# A minibinder against a STAS/SEC14 domain protein

The starting design is a 78-residue minibinder that lays two helices against a STAS/SEC14 domain-containing protein from Catalimonadaceae.

Target sequence: MEYFKNEFAMINYLDDVKTVELVWKQTTNSQKYREIFAKGVEALEKYQISNWLSDTTDQGLVSPEDRKWLESHMIPTAVQKGLRNIAVLVSKDVFKKYYVDSVRKHVEKSHLCMQYFDKREDAIQWLNEINNARLAQSA

Starting design: ESEKELFVRLFREVKAMYRAEIRNILREARNSEDPEEKLEEVREDLAYMRADIREFRRFFRDYFGDGDDEEFDRLLRQ

Folding the sequences together gives this model.
């Protein structure tokens, strides 16, 4: 289900895996970058979920200033609103793998699980495994 | 261009972004009522950049195997 779309990104709600999906279409400036994440956090609240999937295949480089904002503001805000699990599609982009790994290390103290994947199917399976483990614990 | 060369070239672009940010802060400091606050921002950015280079070197070594610090340093200086 489409939640939000513009020329830079699309935000979907994936009900089958209880996940907010952010699909980057192209490089953005800082203002649009931050507005798009704000829409994603709105979706987390609306659907009362803890899973996030970012498709960064077409995202491009993120500036150091925007990375600092992501690490120090956006991610902590999303965690306060219930975010617990982030899957990131990097395809075969080694630099993006470095970038995601660096972000993960900065936020690892936040009760957050963050992992990168080359294939969407693997990310979806990981999110399903998390959801199934949660259901088993509640039973 | 090899995967190693591309990887380091993209990091050089990030370093250029750090330098541009620092130049902008220094420019703002000339017109600021509190230039010491702006200089502290520069020190923090430099510390962040040094940490980013250190982490990038570690990732390069781990990802490409038998890390060659001389190769990494040569590529980064280009």
């Amino acid at each position: 289900m489409e939640y939000f779309k513009n020329e830079f990104a699309m935000i979907n709600y994936l009900d089958d895996v209880k996940t907010v999906e952010l699909v980057w279409k192209q490089t953005t400036n800082s203002q649009k970058y931050r507005e798009i994440f704000a829409k994603g956090v709105e979706a987390l609240e609306k659907y009362q979920i803890s899973n996030w999937l970012s498709d960064t295949t077409d995202q491009g480089l993120v500036s150091p200033e925007d990375r600092k904002w992501l690490e120090s503001h956006m991610i902590p805000t999303a965690v306060q609103k219930g975010l617990r699990n982030i899957a990131v599609l990097v395809s075969k982009d080694v630099f993006k793998k470095y970038y995601v790994d660096s972000v993960r290390k900065h936020v690892e103290k936040s009760h957050l699980c963050m992992q990168y994947f080359d294939k969407r199917e693997d990310a979806i399976q990981w999110l399903n495994e998390i959801n199934n483990a949660r259901l088993a614990q509640s039973a | 261009e090899s995967e190693k060369e591309l990887f380091v070239r993209l990091f050089r672009e990030v370093k250029a972004m750090y330098r541009a940010e620092i130049r902008n802060i220094l420019r703002e400091a000339r017109n600021s009522e509190d230039p010491e606050e702006k200089l502290e921002e520069v020190r923090e950015d430099l510390a962040y950049m040094r940490a980013d280079i250190r982490e990038f070197r570690r990732f390069f070594r781990d990802y490409f195997g038998d890390g060659d610090d001389e190769e990494f340093d040569r590529l980064l200086r280009q």

Binder helix 1 runs from target Val94 and Phe95 toward target Leu61, Pro64 and Glu65. Helix 2 covers target Tyr98 and pairs acidic side chains with target Arg67, Lys68 and Lys105. All structures and shifts in binding here come from computation, not experiment. Each mutant is made from, and compared with, the parent sequence, meaning the best design so far.

## The polar flanks

What happens when E13I/E21Q removes two negative charges from helix 1? The mutant ranks far worse. In the parent sequence, Glu13 rests on target Leu61, and Glu21 lies against the like-charged target Glu65. Easing that repulsion looks helpful, but the mutant cannot be placed reliably, and the old contacts do not explain why.

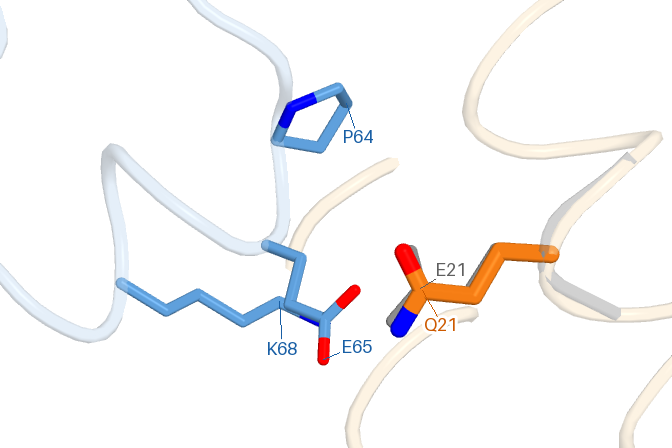
E21Q overlaid on the parent's pose, with the old side chain gray, the new one orange, and target Pro64, Glu65 and Lys68 blue. Only one of the repeated predictions is pictured each time, with dashes for its possible hydrogen bonds; the text follows the consensus of the predictions, so the two can differ.

How does Y48E, on helix 2, fare? It is predicted to bind far worse. Binder Tyr48 hydrogen-bonds to target Arg67 and Glu71 and lies against Arg67 and Lys68. With glutamate, no dependable binding mode emerges, which suggests that a charge complementing those basic residues cannot replace the ring and its hydroxyl.

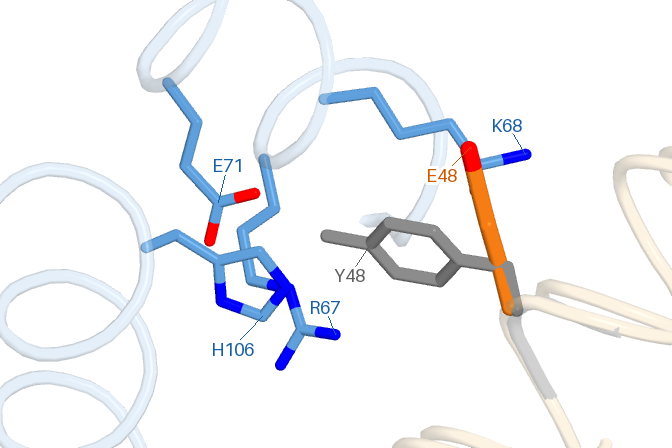
Y48E overlaid on the parent's pose, beside target Arg67, Lys68, Glu71 and His106.

## Around target Phe95 and Tyr98

What does F7Y/F56H do, with one change in each helix? The modelled interface deteriorates sharply, leaving the binder's position uncertain. Both original phenylalanines press on target Phe95 and Tyr98, and binder Phe7 also reaches Val94. More polar rings may suit this greasy patch poorly, though the two effects cannot be separated here.

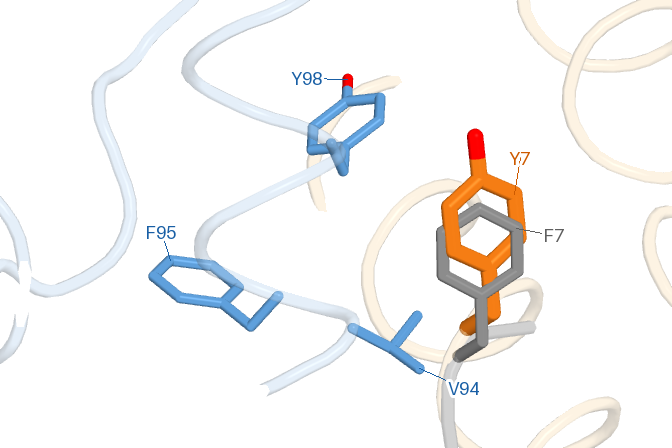
F7Y with target Val94, Phe95 and Tyr98.

And F11Y, which adds just a hydroxyl to helix 1? It comes out far behind in the prediction. Binder Phe11 sits against target Phe95 and Tyr98, whereas the mutant has no convincing placement. The hydroxyl may lack room or a hydrogen-bond partner among these rings.

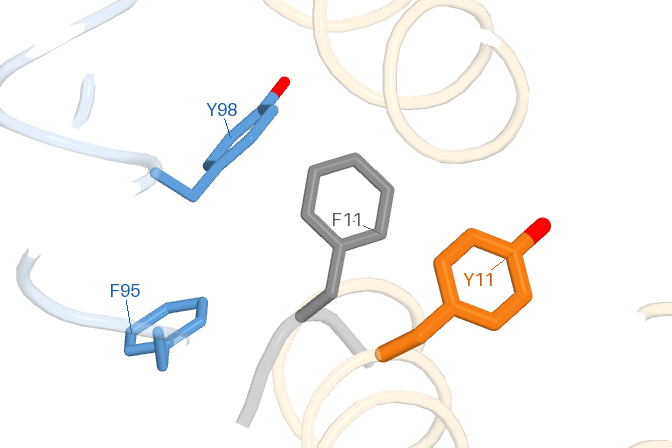
F11Y with target Phe95 and Tyr98.

What follows when D52E lengthens an acid on helix 2? The change is predicted to be severely damaging. Binder Asp52 forms a salt bridge with target Arg67 and hydrogen bonds with target Tyr98. Glutamate keeps the charge yet yields no trustworthy complex, so exact reach probably matters.

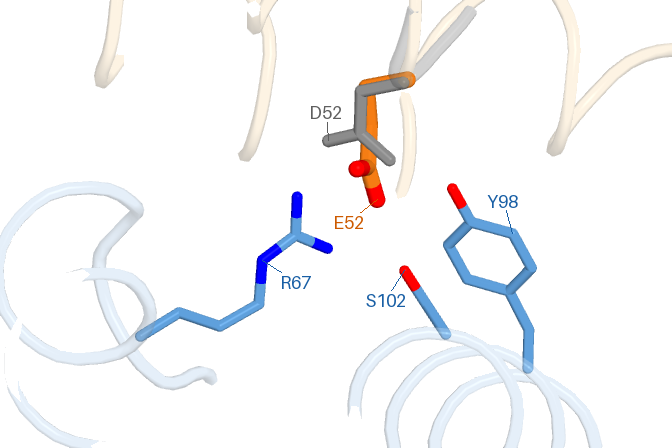
D52E overlaid on the parent's pose, near target Arg67, Tyr98 and Ser102.

Where does the helix 1 pair F7L/Y18F rank? Far below the parent sequence, with no settled binding mode. Leucine removes the ring that meets target Val94, Phe95 and Tyr98, while phenylalanine strips the hydroxyl from the residue covering target Pro64. Either loss could be responsible.

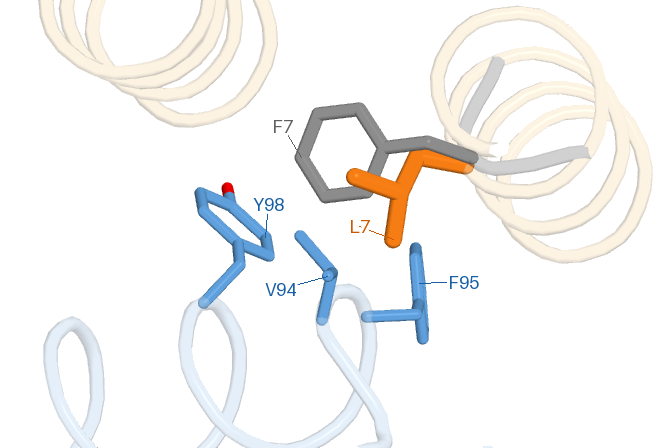
F7L overlaid on the parent's pose, against target Val94, Phe95 and Tyr98.

## The rims near target Leu61 and Lys105

How does E13Q/E55D, a conservative change on each helix, compare? It comes out ahead in the prediction and becomes the parent sequence. Binder Gln13 leans on target Leu61 as glutamate did. Binder Asp55 only grazes target Tyr98 in this model, without the salt bridge that Glu55 made to target Lys105. The contacts offer no clear reason for the gain, and neither change can take sole credit.

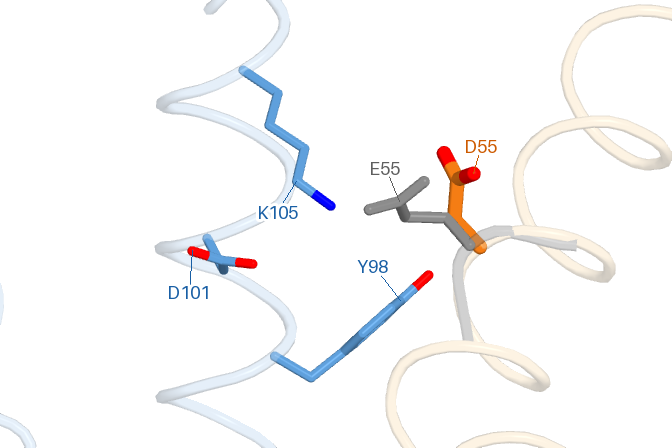
E55D with target Tyr98, Asp101 and Lys105.

What is the effect of L10M/F59W, again spanning both helices? Predicted binding is much worse. Binder Leu10 touches target Leu61 and Phe95, and binder Phe59 lies on target Lys97 and Tyr98. Flexible methionine or bulky tryptophan might spoil that fit, but the mutant's model is too uncertain to tell.

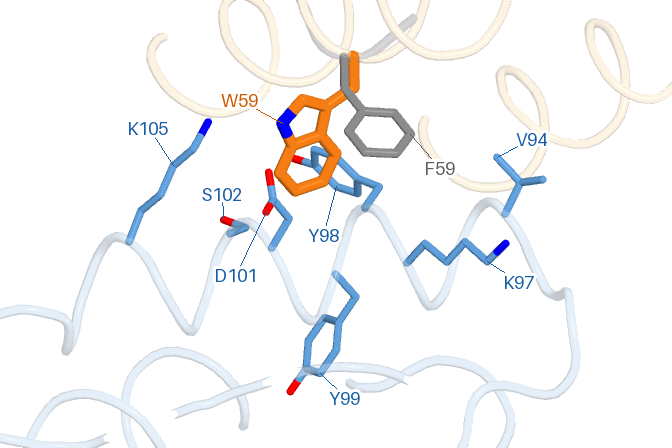
F59W overlaid on the parent's pose, among target residues including Val94, Lys97 and Tyr98.

What if L10K puts a positive charge on helix 1? The modelled interface improves, and Lys10 joins Gln13 and Asp55 in the parent sequence. Lysine preserves leucine's contacts with target Leu61 and Phe95 and adds a salt bridge to target Asp93. Its hydrocarbon stem apparently does leucine's job while its charged tip reaches the acid.

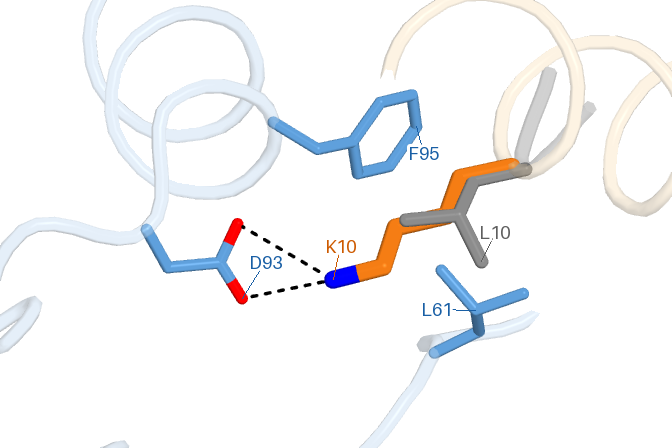
L10K with target Leu61, Asp93 and Phe95.

How does Y18F/R58E fare, pairing a helix 1 change with a charge reversal on helix 2? It ranks worse. Binder Arg58 has no stable target partner in the parent sequence, and Glu58 gains a salt bridge to target Lys105. Binder Phe18 still covers target Pro64, but binder Glu21 loses its packing against target Pro64 and Glu65 and its hydrogen bond to the Glu65 backbone. These losses may outweigh the new bridge.

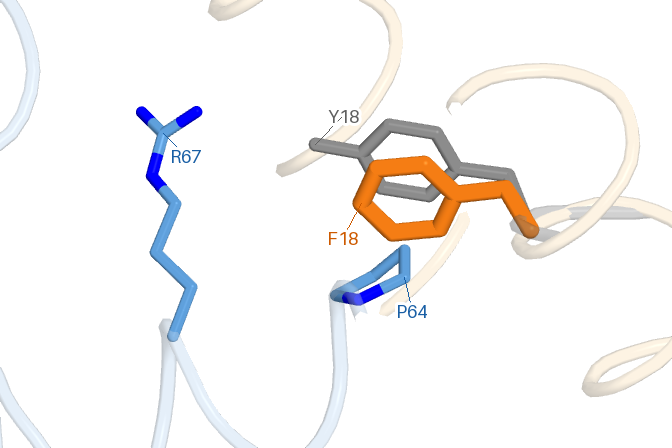
Y18F with target Pro64 and Arg67.

## Across the hydrophobic face

What comes of D45I/F56Y on helix 2? The mutant falls far behind in the prediction. Isoleucine gives up the salt bridge from binder Asp45 to target Lys68 and finds no lasting contact. Binder Tyr56 stays on target Phe95 and Tyr98, but binder Phe7, Lys10 and Glu21 lose their packing on target Tyr98, Leu61 and Pro64, respectively. Either change could cause this loosening.

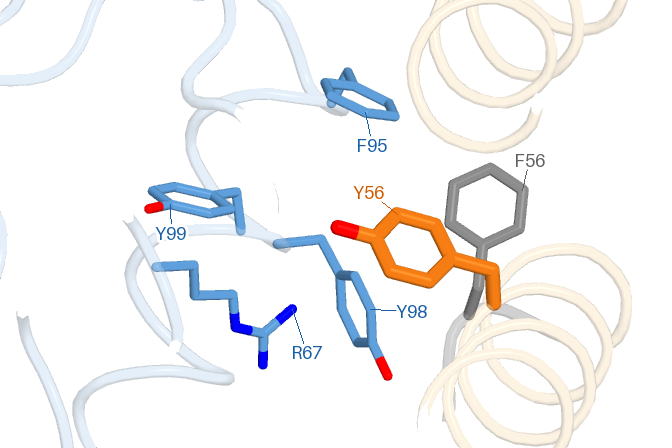
F56Y with target Arg67, Phe95, Tyr98 and Tyr99.

What does F7Y do by itself? It is predicted to bind worse. Binder Tyr7 meets target Val94, Phe95 and Tyr98 just as phenylalanine does, and helix 2 even gains contacts. The cost of burying a hydroxyl is a plausible explanation, since the contacts alone supply none.

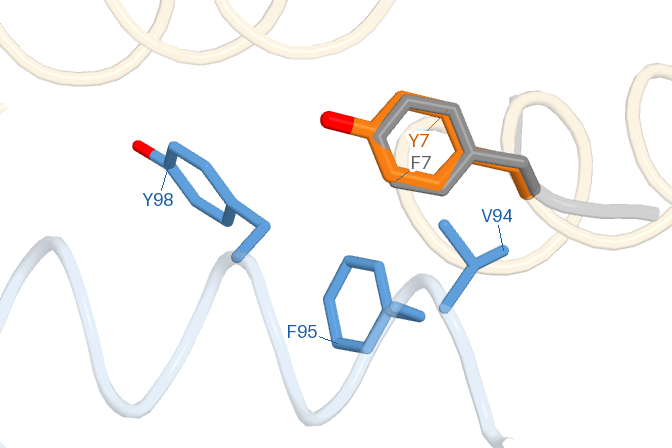
F7Y beside target Val94, Phe95 and Tyr98.

What about K10L/F64W, which restores leucine on helix 1 and enlarges a ring on helix 2? The modelled interface deteriorates greatly. Binder Trp64 settles against target Val94, which Phe64 only skims. Binder Leu10 keeps target Phe95 but loses Leu61 and the Asp93 salt bridge, while binder Val14 and Glu21 slip off target Pro64. Given the L10K result, losing lysine probably contributes.

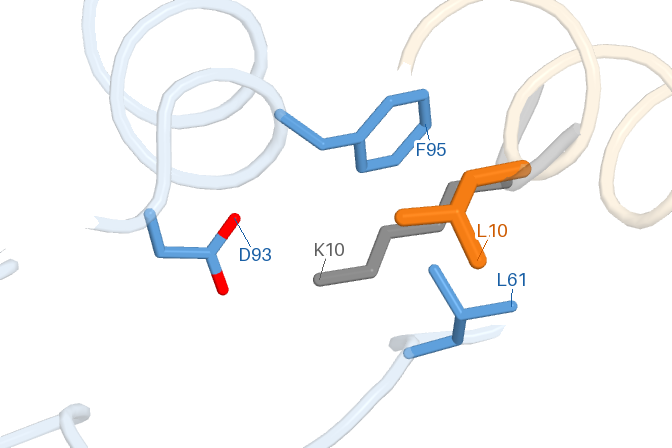
K10L with target Leu61, Asp93 and Phe95.

How does Y18F/I25L, on helix 1, turn out? It ranks far worse. Binder residue 25 makes no consistent target contact in either form, and Phe18 remains on target Pro64. As with Y18F/R58E, binder Glu21 lets go of target Pro64 and the Glu65 backbone. The Tyr18 hydroxyl may help position Glu21, although Y18F is never tested alone.

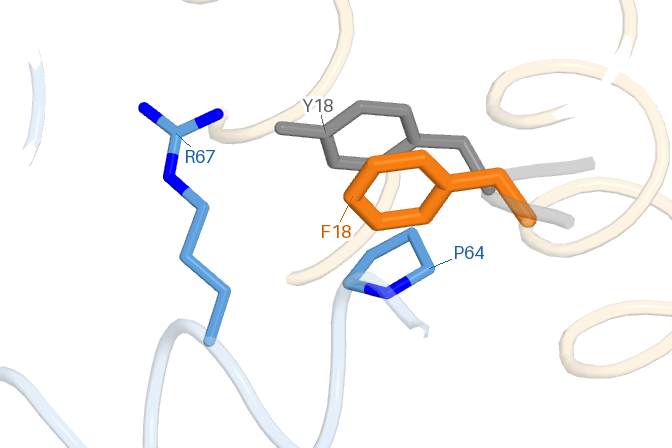
Y18F beside target Pro64 and Arg67.

## The edge along helix 2

What happens when F59M/Y63S replaces two aromatic residues on helix 2? The pair is predicted to be highly damaging, and no reliable complex results. In the parent sequence, Phe59 covers target Lys97 and Tyr98, and Tyr63 covers target Val94. Lost packing surface is a likely cause, with each change's share unknown.

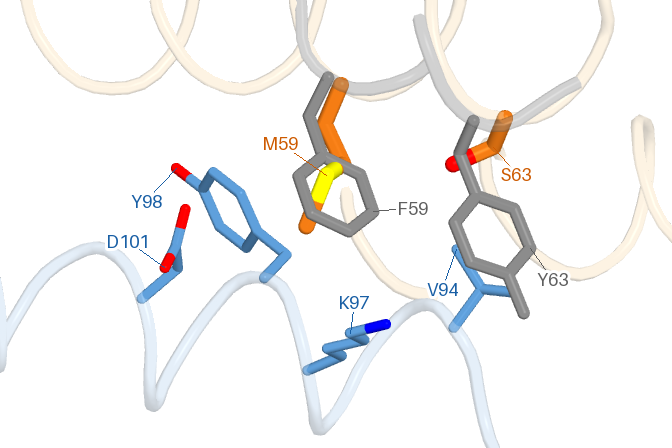
F59M/Y63S with target Val94, Lys97, Tyr98 and Asp101.

Where does D55W leave the design? Far behind in the prediction. In the current parent's model, Asp55 does form a salt bridge with target Lys105. Tryptophan removes that charge and may crowd the site, but the mutant's placement is too doubtful to confirm this.

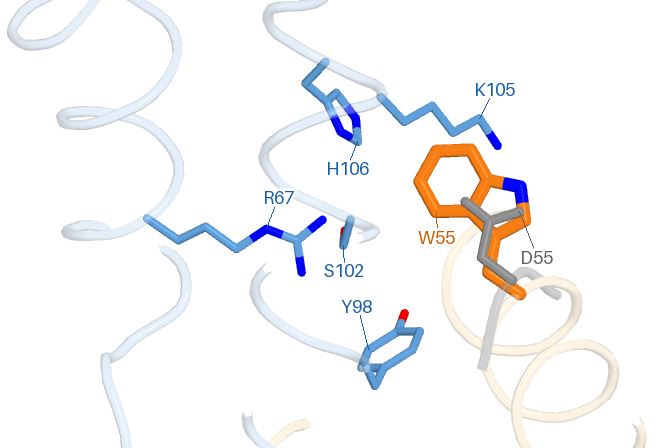
D55W overlaid on the parent's pose, near target residues including Tyr98, Ser102 and Lys105.

How does Q13I/Y63E, with a change on each helix, compare? It is predicted to be tolerated, ranking about level, and is not carried forward. Binder Ile13 and Glu63 keep their predecessors' contacts with target Leu61 and Val94, respectively. Binder Met17 loses target Leu61, and binder Asp52 loses its backbone hydrogen bond with target Tyr98. Both changed positions seem permissive, unless opposing effects cancel.

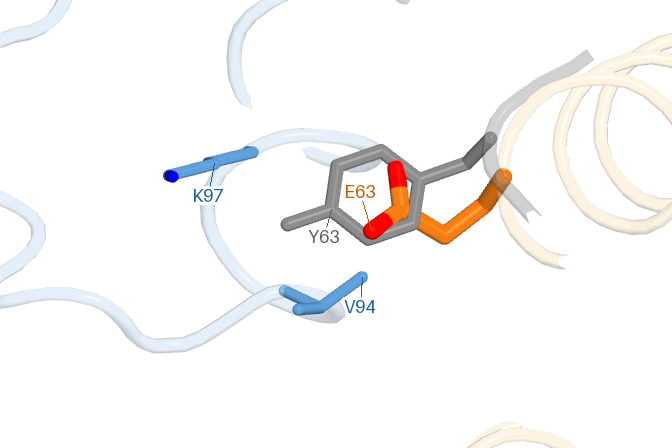
Y63E with target Val94 and Lys97.

## The whole interface

The best design carries L10K/E13Q/E55D. It ranks far better than the starting design, and its interface is modelled with confidence.

Final design: ESEKELFVRKFRQVKAMYRAEIRNILREARNSEDPEEKLEEVREDLAYMRADIRDFRRFFRDYFGDGDDEEFDRLLRQ

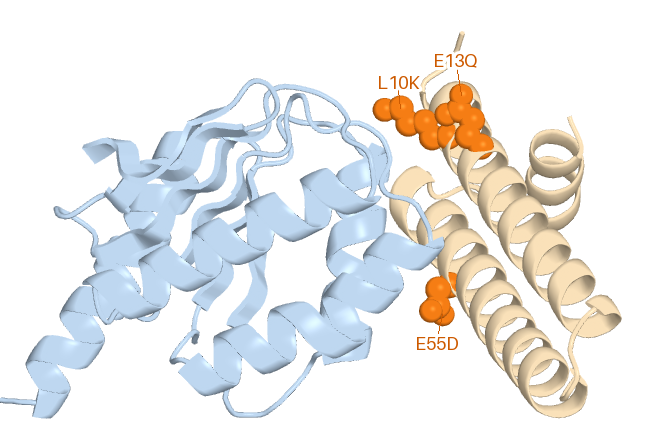
The final complex, with the target pale blue, the binder pale orange, and side chains that differ from the start as orange spheres.

The predictions favor a nonpolar core of binder Phe7, Phe11, Phe56 and Phe59 over the patch formed by target Val94, Phe95 and Tyr98. Beside it, they favor Tyr48 and the short acid Asp52, both engaging target Arg67. Binder Val14, Met17, Tyr18 and Glu21 surround target Pro64, and mutants that lose Glu21's contacts there rank worse.

At the rim, the preferred design matches charges: binder Lys10 with target Asp93, Asp45 with target Lys68, and Asp55 with target Lys105. Lys10, which adds a salt bridge while keeping its packing, is the only gain traced to a single change. Binder positions 13 and 63 appear to allow more variety.

The predictions argue against tyrosine at binder position 7 or 11, glutamate at 48 or 52, and tryptophan at 55. Paired changes also suggest caution about replacing Tyr18, Phe56 or Phe59. Overall, they favor keeping the aromatic core intact and adding charge pairs at its edge only where existing contacts survive.